Mutating a minibinder against an anti-sigma factor antagonist

Let us begin with an arginine, the only one in this binding site. It sat on a helix right beside a leucine, placing a positive charge next to a largely hydrophobic surface. It belonged to our target, an anti-sigma factor antagonist from Gammaproteobacteria. Every complex described here was modelled, and every binding outcome was predicted from those models rather than measured.

The target sequence: MSILSSKEAGVLIVMPGIRLDTQSAPETDQLIVDAITRGETRVLVDFAQTGYISSAGLRVLLKATKQLKQSGGAFGLCNANEQIREVLEISGFATIIACYASLDEALQALSA

The starting minibinder, 64 residues long: MRRRRRRLRRFLRRLLRRFSRAFLRVIYAYLDDDDDDDDGEIEVAIDSFMSFVEIIQSLLKALE

Folding the sequences together gives this model.
Amino acid sequence: MSILSSKEAGVLIVMPGIRLDTQSAPETDQLIVDAITRGETRVLVDFAQTGYISSAGLRVLLKATKQLKQSGGAFGLCNANEQIREVLEISGFATIIACYASLDEALQALSA
Amino acid sequence: MRRRRRRLRRFLRRLLRRFSRAFLRVIYAYLDDDDDDDDGEIEVAIDSFMSFVEIIQSLLKALE
């Protein structure tokens, strides 16, 4: 019981728990895929409670990016800590996925 | 000796940047692919990249 979701300003906010890794990635992926299938077009992953991301987690983010790009939607991340930011920068994901410093900034960008 | 360590650190950082750019091209190809192909290729690529990064960062830390 670590992943939370909510919706604000037309944006689905998905908050993974303390780790986005091999064990939690399938649940996170399923939640996002189900939401896109239901018609959600704006999805935000909020890392406020997340301290670690693995390769399995990166794959979930990349899959979501591709799915929303194909449907004309938008995908973003926010509140990444220093460790997660370093991973996103080294992998190049920070140039591919919109990364916001805060939830408020992300919501303003995605809800427009 | 200090020059050798400095040169090795520069080499490792350059290698990491080159590998990161190559990986990014693989990612852009994946994003542009309209097929719902087996994601096994992208999974292997991400796993390999993260393993490589971990090794390089560990070596850089050992040279501090």

That arginine was the target's Arg59. The binder faced the site with two helices joined by an acidic loop. In each round, a script chose mutations and applied them to the running best, the most favorable binder up to that point.

1. We began with Glu43Ala, in the binder's second helix, and predicted affinity was about unchanged. Glutamate had rested against the target's Arg59, and alanine did too, so the acidic group apparently added little. The starting design remained the running best.

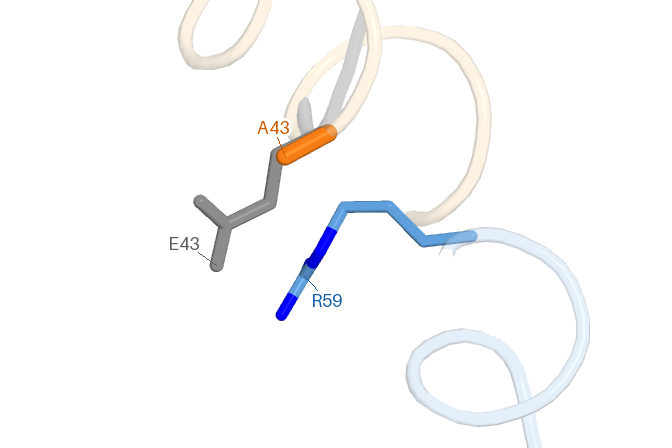
Glu43Ala beside the target's Arg59, with the old side chain in gray, the new one in orange and the target residue in blue. Only one of the repeated predictions is pictured each time, with dashes for its possible hydrogen bonds; some don't hold up in repeat predictions, and the text doesn't count them.

2. Leu24Ile, in the first helix, was predicted to be harmless but brought no gain, and it was not kept. Leucine had touched the target's Gly92 and Ile96, whereas isoleucine touched Ser91 and Gly92. Moving the side chain's branch seemed to make an even trade.

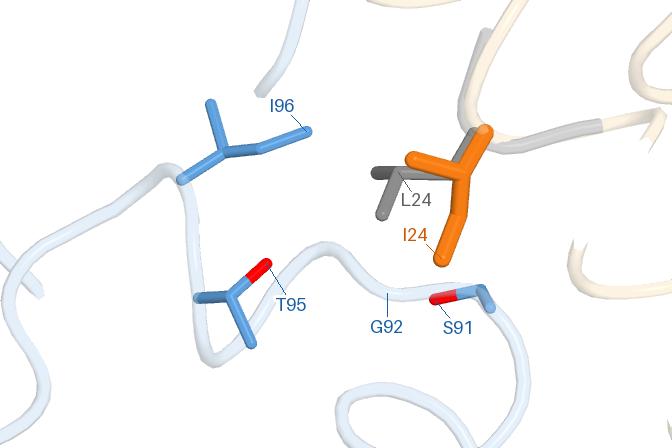
Leu24Ile with the target's Ser91, Gly92, Thr95 and Ile96.

3. With Phe49Val, in the second helix, predicted affinity decreased. The ring had covered the target's Ile90 and Ser91, while valine reached only Ser91. The binder's Phe23 and Leu31 also lost their respective contacts with target Ser91 and Ile96. Valine was probably too short, and phenylalanine stayed.

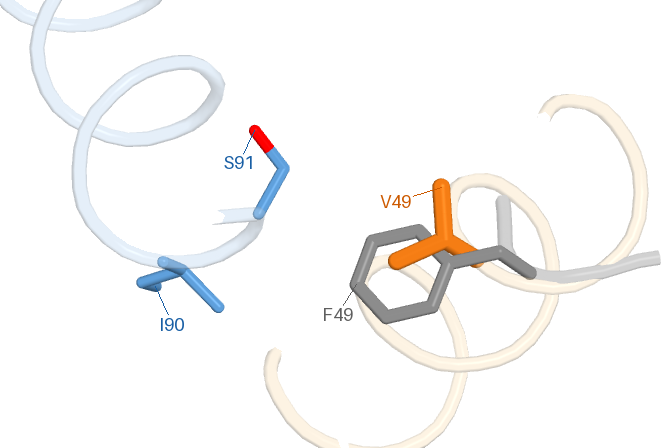
Phe49Val with the target's Ile90 and Ser91.

4. One turn along came Val53Phe, and predicted affinity increased. Valine had met only the target's Ile90, but phenylalanine reached Val87 as well, plausibly shielding more hydrophobic surface from water. This became the running best.

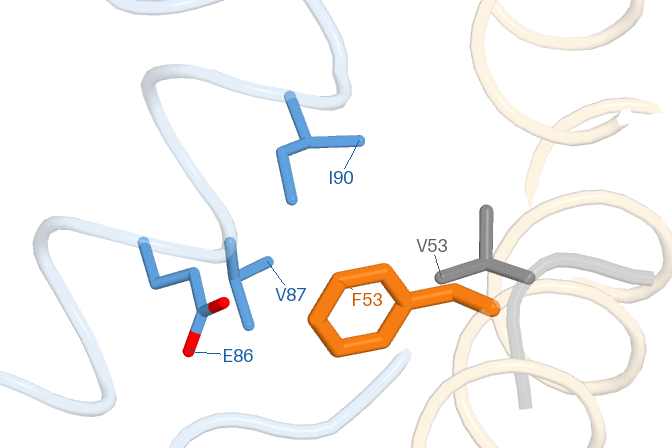
Val53Phe with the target's Glu86, Val87 and Ile90.

5. Glu43Ala returned on this new background, and its predicted effect was again neutral. This time the glutamate had formed a salt bridge with the target's Arg59. Alanine gave that up while still touching the arginine, suggesting that the bridge was dispensable. The running best stood.

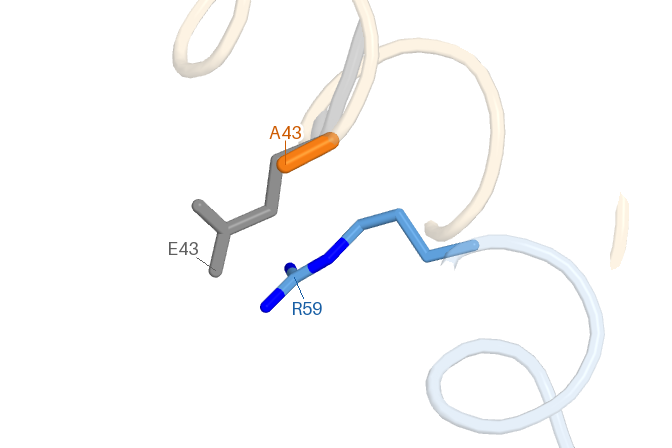
Glu43Ala with the target's Arg59.

6. Asp36Gly, Phe53Arg and Gln57Met together were predicted to be harmful and were dropped. Glycine removed the binder loop's salt bridge to target Lys66, and methionine removed the second helix's hydrogen bond to target Glu86. The new arginine paired with Glu86 and still met target Ile90, but left Val87. Its salt bridge apparently could not cover the combined losses.

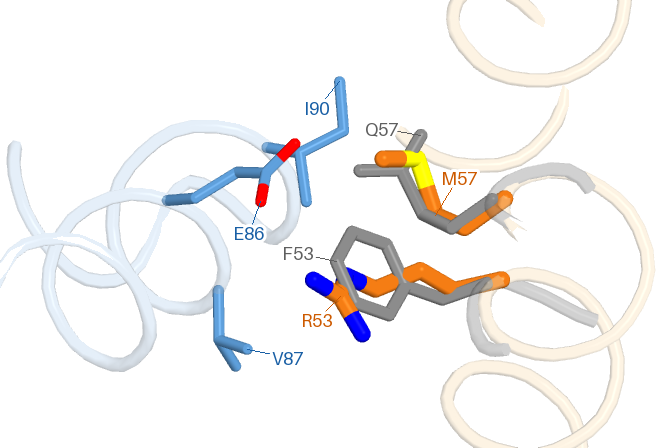
Phe53Arg and Gln57Met with the target's Glu86, Val87 and Ile90.

7. Next came Ile27Val and Ile46Thr, one in each helix, and the predicted effect was positive. Valine kept the target's Leu62 and Phe93 but released Ile96. Threonine left the target's Ser55 and Leu58, stayed against Arg59 and added a hydrogen bond to it, while binder Glu43 gained a backbone hydrogen bond with that arginine. A small polar neighbor may have suited Arg59, though neither mutation was tested alone. Both were carried forward.

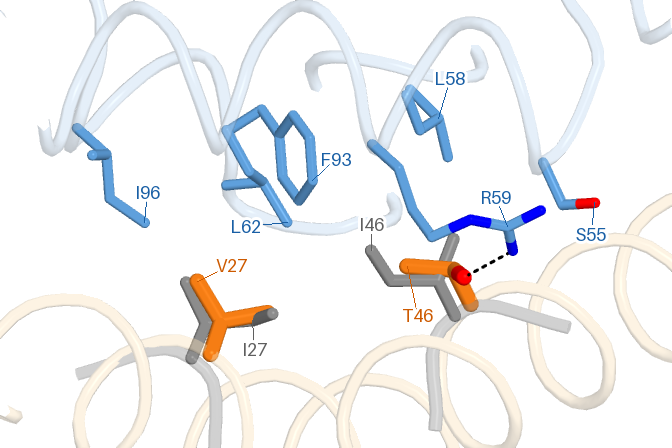
Ile46Thr and Ile27Val with the target's Ser55, Leu58, Arg59, Leu62, Phe93 and Ile96.

8. With Tyr28Glu, Glu43Asn and Thr46Phe, predicted affinity decreased sharply. In the first helix, glutamate scarcely reached the target's Ile96, where tyrosine had rested. Asparagine still hydrogen-bonded to target Arg59. Phenylalanine lost threonine's bond to that arginine while spreading onto Leu58, Leu62 and Phe93, and binder Glu54 lost its hydrogen bond to target Tyr52. Extra hydrophobic contact did not rescue the set, which was discarded.

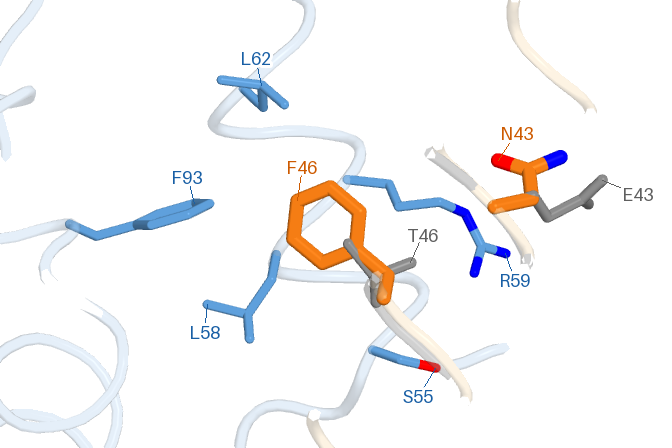
Thr46Phe and Glu43Asn with the target's Leu58, Arg59, Leu62 and Phe93.

9. Phe23Asn, Leu31Tyr and Phe53Tyr had a strongly negative predicted effect. In the first helix, Phe23 had lain against the target's Ser91 and Phe93, but asparagine found no stable partner. Tyr31 kept leucine's contacts and added target Lys69, while Tyr53 traded target Ile90 for a hydrogen bond to Glu86. Lost hydrophobic packing was a plausible cause, and none of the mutations was kept.

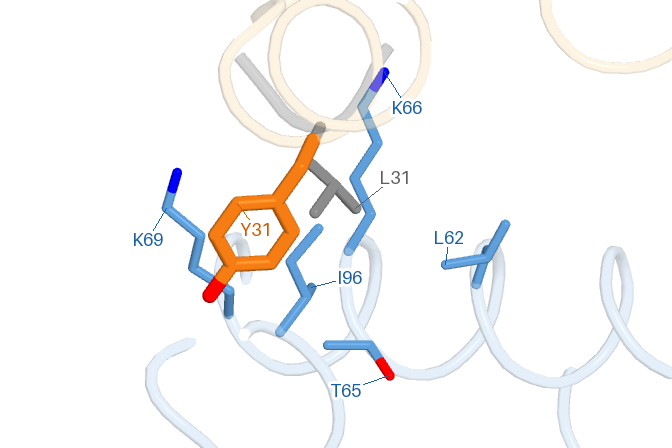
Leu31Tyr with the target's Thr65, Lys66, Lys69 and Ile96.

10. This round combined Glu43Tyr, Thr46Ala and Asp47Tyr, and predicted affinity fell. Binder positions 43 and 46 still touched the target's Arg59 but no longer hydrogen-bonded with it. Replacing Asp47 removed both a salt bridge to Arg59 and a hydrogen bond to target Ser55. This polar network seemed to matter as a whole, and the running best retained it.

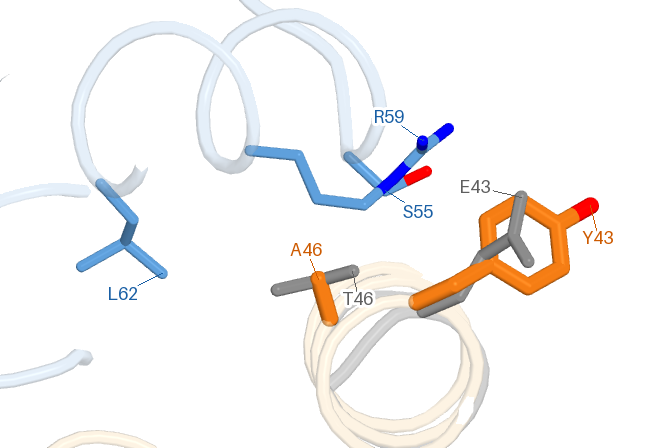
Thr46Ala and Glu43Tyr with the target's Ser55, Arg59 and Leu62.

11. Phe23Ser with Asp47Leu was predicted to be very harmful and was rejected. The binder could no longer be placed reliably, so its new contacts were unknown. The pair removed the ring that had met the target's Ser91 and Phe93, along with the carboxylate that had engaged Ser55 and Arg59. Either loss, or both, could have been responsible.

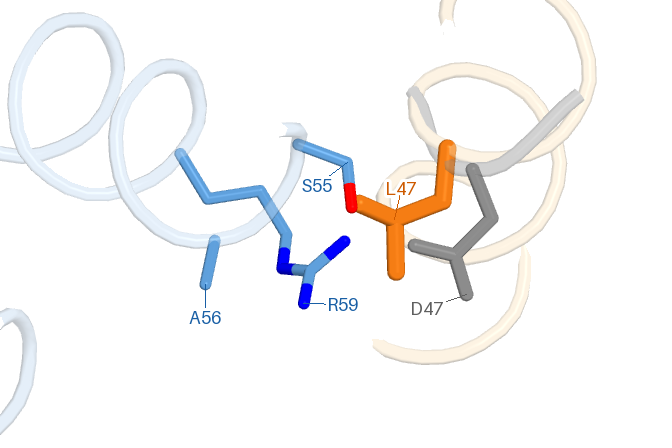
Asp47Leu, laid onto the earlier design's pose, with the target's Ser55, Ala56 and Arg59.

12. Asp33Asn, in the loop, left predicted affinity about where it was. Both residues made a backbone hydrogen bond with the target's Lys66, an interaction that apparently did not need the negative charge. Aspartate stayed.

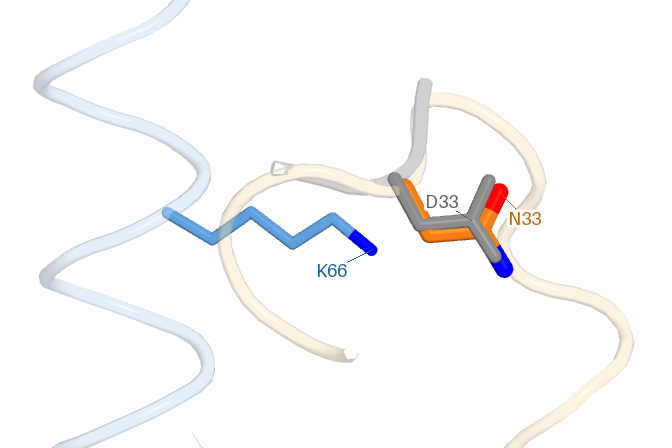
Asp33Asn with the target's Lys66.

13. After Phe49Leu and Glu54Leu, predicted affinity dropped steeply. Like valine before it, leucine at 49 touched the target's Ser91 but missed Ile90, again suggesting that the ring's reach mattered. Leucine at 54 could not replace glutamate's hydrogen bond to target Tyr52. The two effects could not be separated, and the pair was set aside.

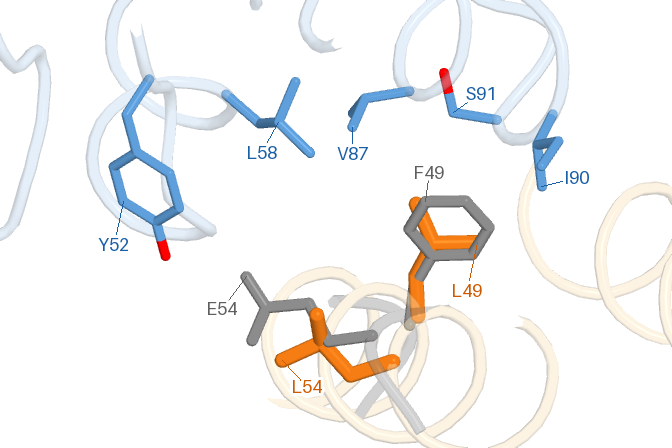
Phe49Leu and Glu54Leu with the target's Tyr52, Ile90 and Ser91.

14. Leu24Met, Gly40Arg and Ile55Thr were predicted to be helpful. Leucine had by then touched only the target's Gly92, whereas the longer, flexible methionine also reached Ser91 and Ile96. Meanwhile, binder Val27 lost target Phe93, and binder Leu31 lost target Ile96. Positions 40 and 55, in the second helix, had no lasting target contact before or after. Methionine offered the visible explanation but was never isolated, and all three entered the running best.

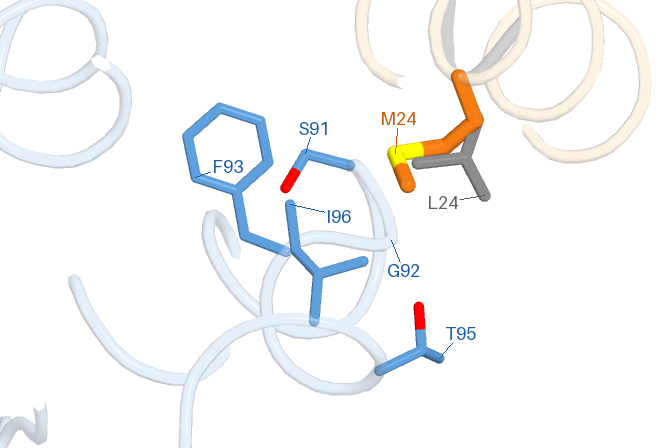
Leu24Met with the target's Ser91, Gly92, Phe93 and Ile96.

15. For Ser20Asn, Asp47Gln and Met50Trp, the predicted effect was strongly negative. Asparagine preserved serine's hydrogen bond to the backbone of target Ile90, but glutamine lost aspartate's links to target Ser55 and Arg59. Tryptophan gave up methionine's contacts with the target's Ser54 and Val87, reaching Arg59 and Phe93 instead. The whole binder shifted, perhaps to accommodate the bulky ring, and the set was dropped.

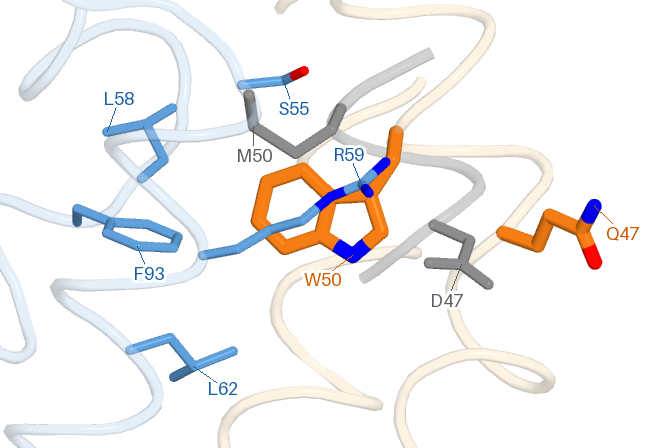
Met50Trp and Asp47Gln, with the old binder laid onto the new pose, beside the target's Ser55, Leu58, Arg59 and Phe93.

16. Ser20Leu and Tyr30Phe, both in the first helix, greatly decreased predicted affinity. Leucine touched the target's Ser91 but lacked serine's hydrogen bond to the Ile90 backbone, and binder Phe23 and Met24 both lost contact with Ser91. Phenylalanine kept tyrosine's contacts with target Leu62 and Lys66 and added Lys63. Suspicion therefore fell on position 20, without proof, and neither mutation was kept.

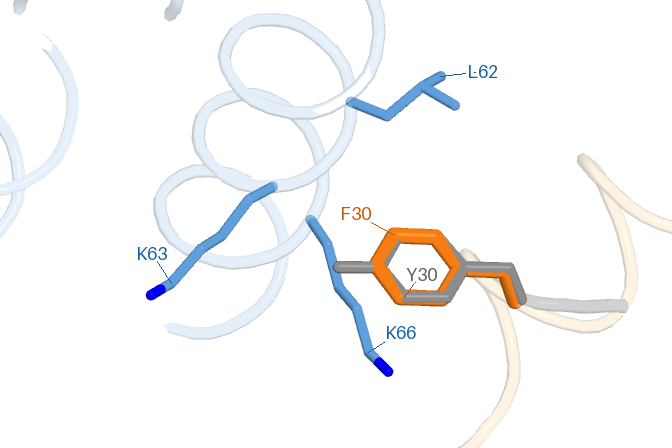
Tyr30Phe with the target's Leu62, Lys63 and Lys66.

The overall best was thus the design from round 14, carrying Leu24Met, Ile27Val, Gly40Arg, Ile46Thr, Val53Phe and Ile55Thr. Its predicted affinity was far above that of the start, and its interface was modelled with confidence.

The final sequence: MRRRRRRLRRFLRRLLRRFSRAFMRVVYAYLDDDDDDDDREIEVATDSFMSFFETIQSLLKALE

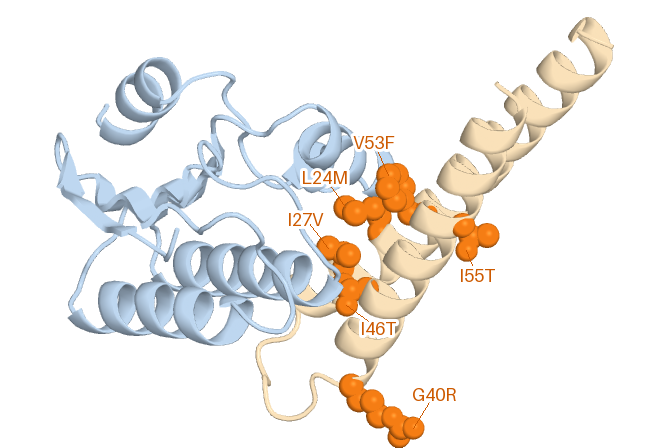
The whole final complex, with the target in pale blue, the binder in pale orange and the side chains that differ from the start as orange spheres.

So what did this target want? The predictions favored hydrophobic cover over its surface from Val87 to Ile96, supplied by phenylalanines at binder positions 23, 49 and 53, with methionines at 24 and 50. The evidence was cleanest at 49 and 53, where phenylalanine beat valine in single mutations.

Around that core, the predictions favored well-placed polar groups, although this evidence came from combined mutations. Binder Ser20 bonded to the backbone of target Ile90, binder Thr46 and Asp47 engaged target Arg59, and binder Asp36, Glu54 and Gln57 met target Lys66, Tyr52 and Glu86, respectively. The charges at binder positions 33 and 43 appeared optional.

The predictions disfavored designs that shrank those phenylalanines or made them polar, put bulky rings at binder position 46 or 50, or replaced Ser20 or Asp47. They preferred a binder with aromatic rings on the hydrophobic patch and small polar partners beside the arginine with which we began.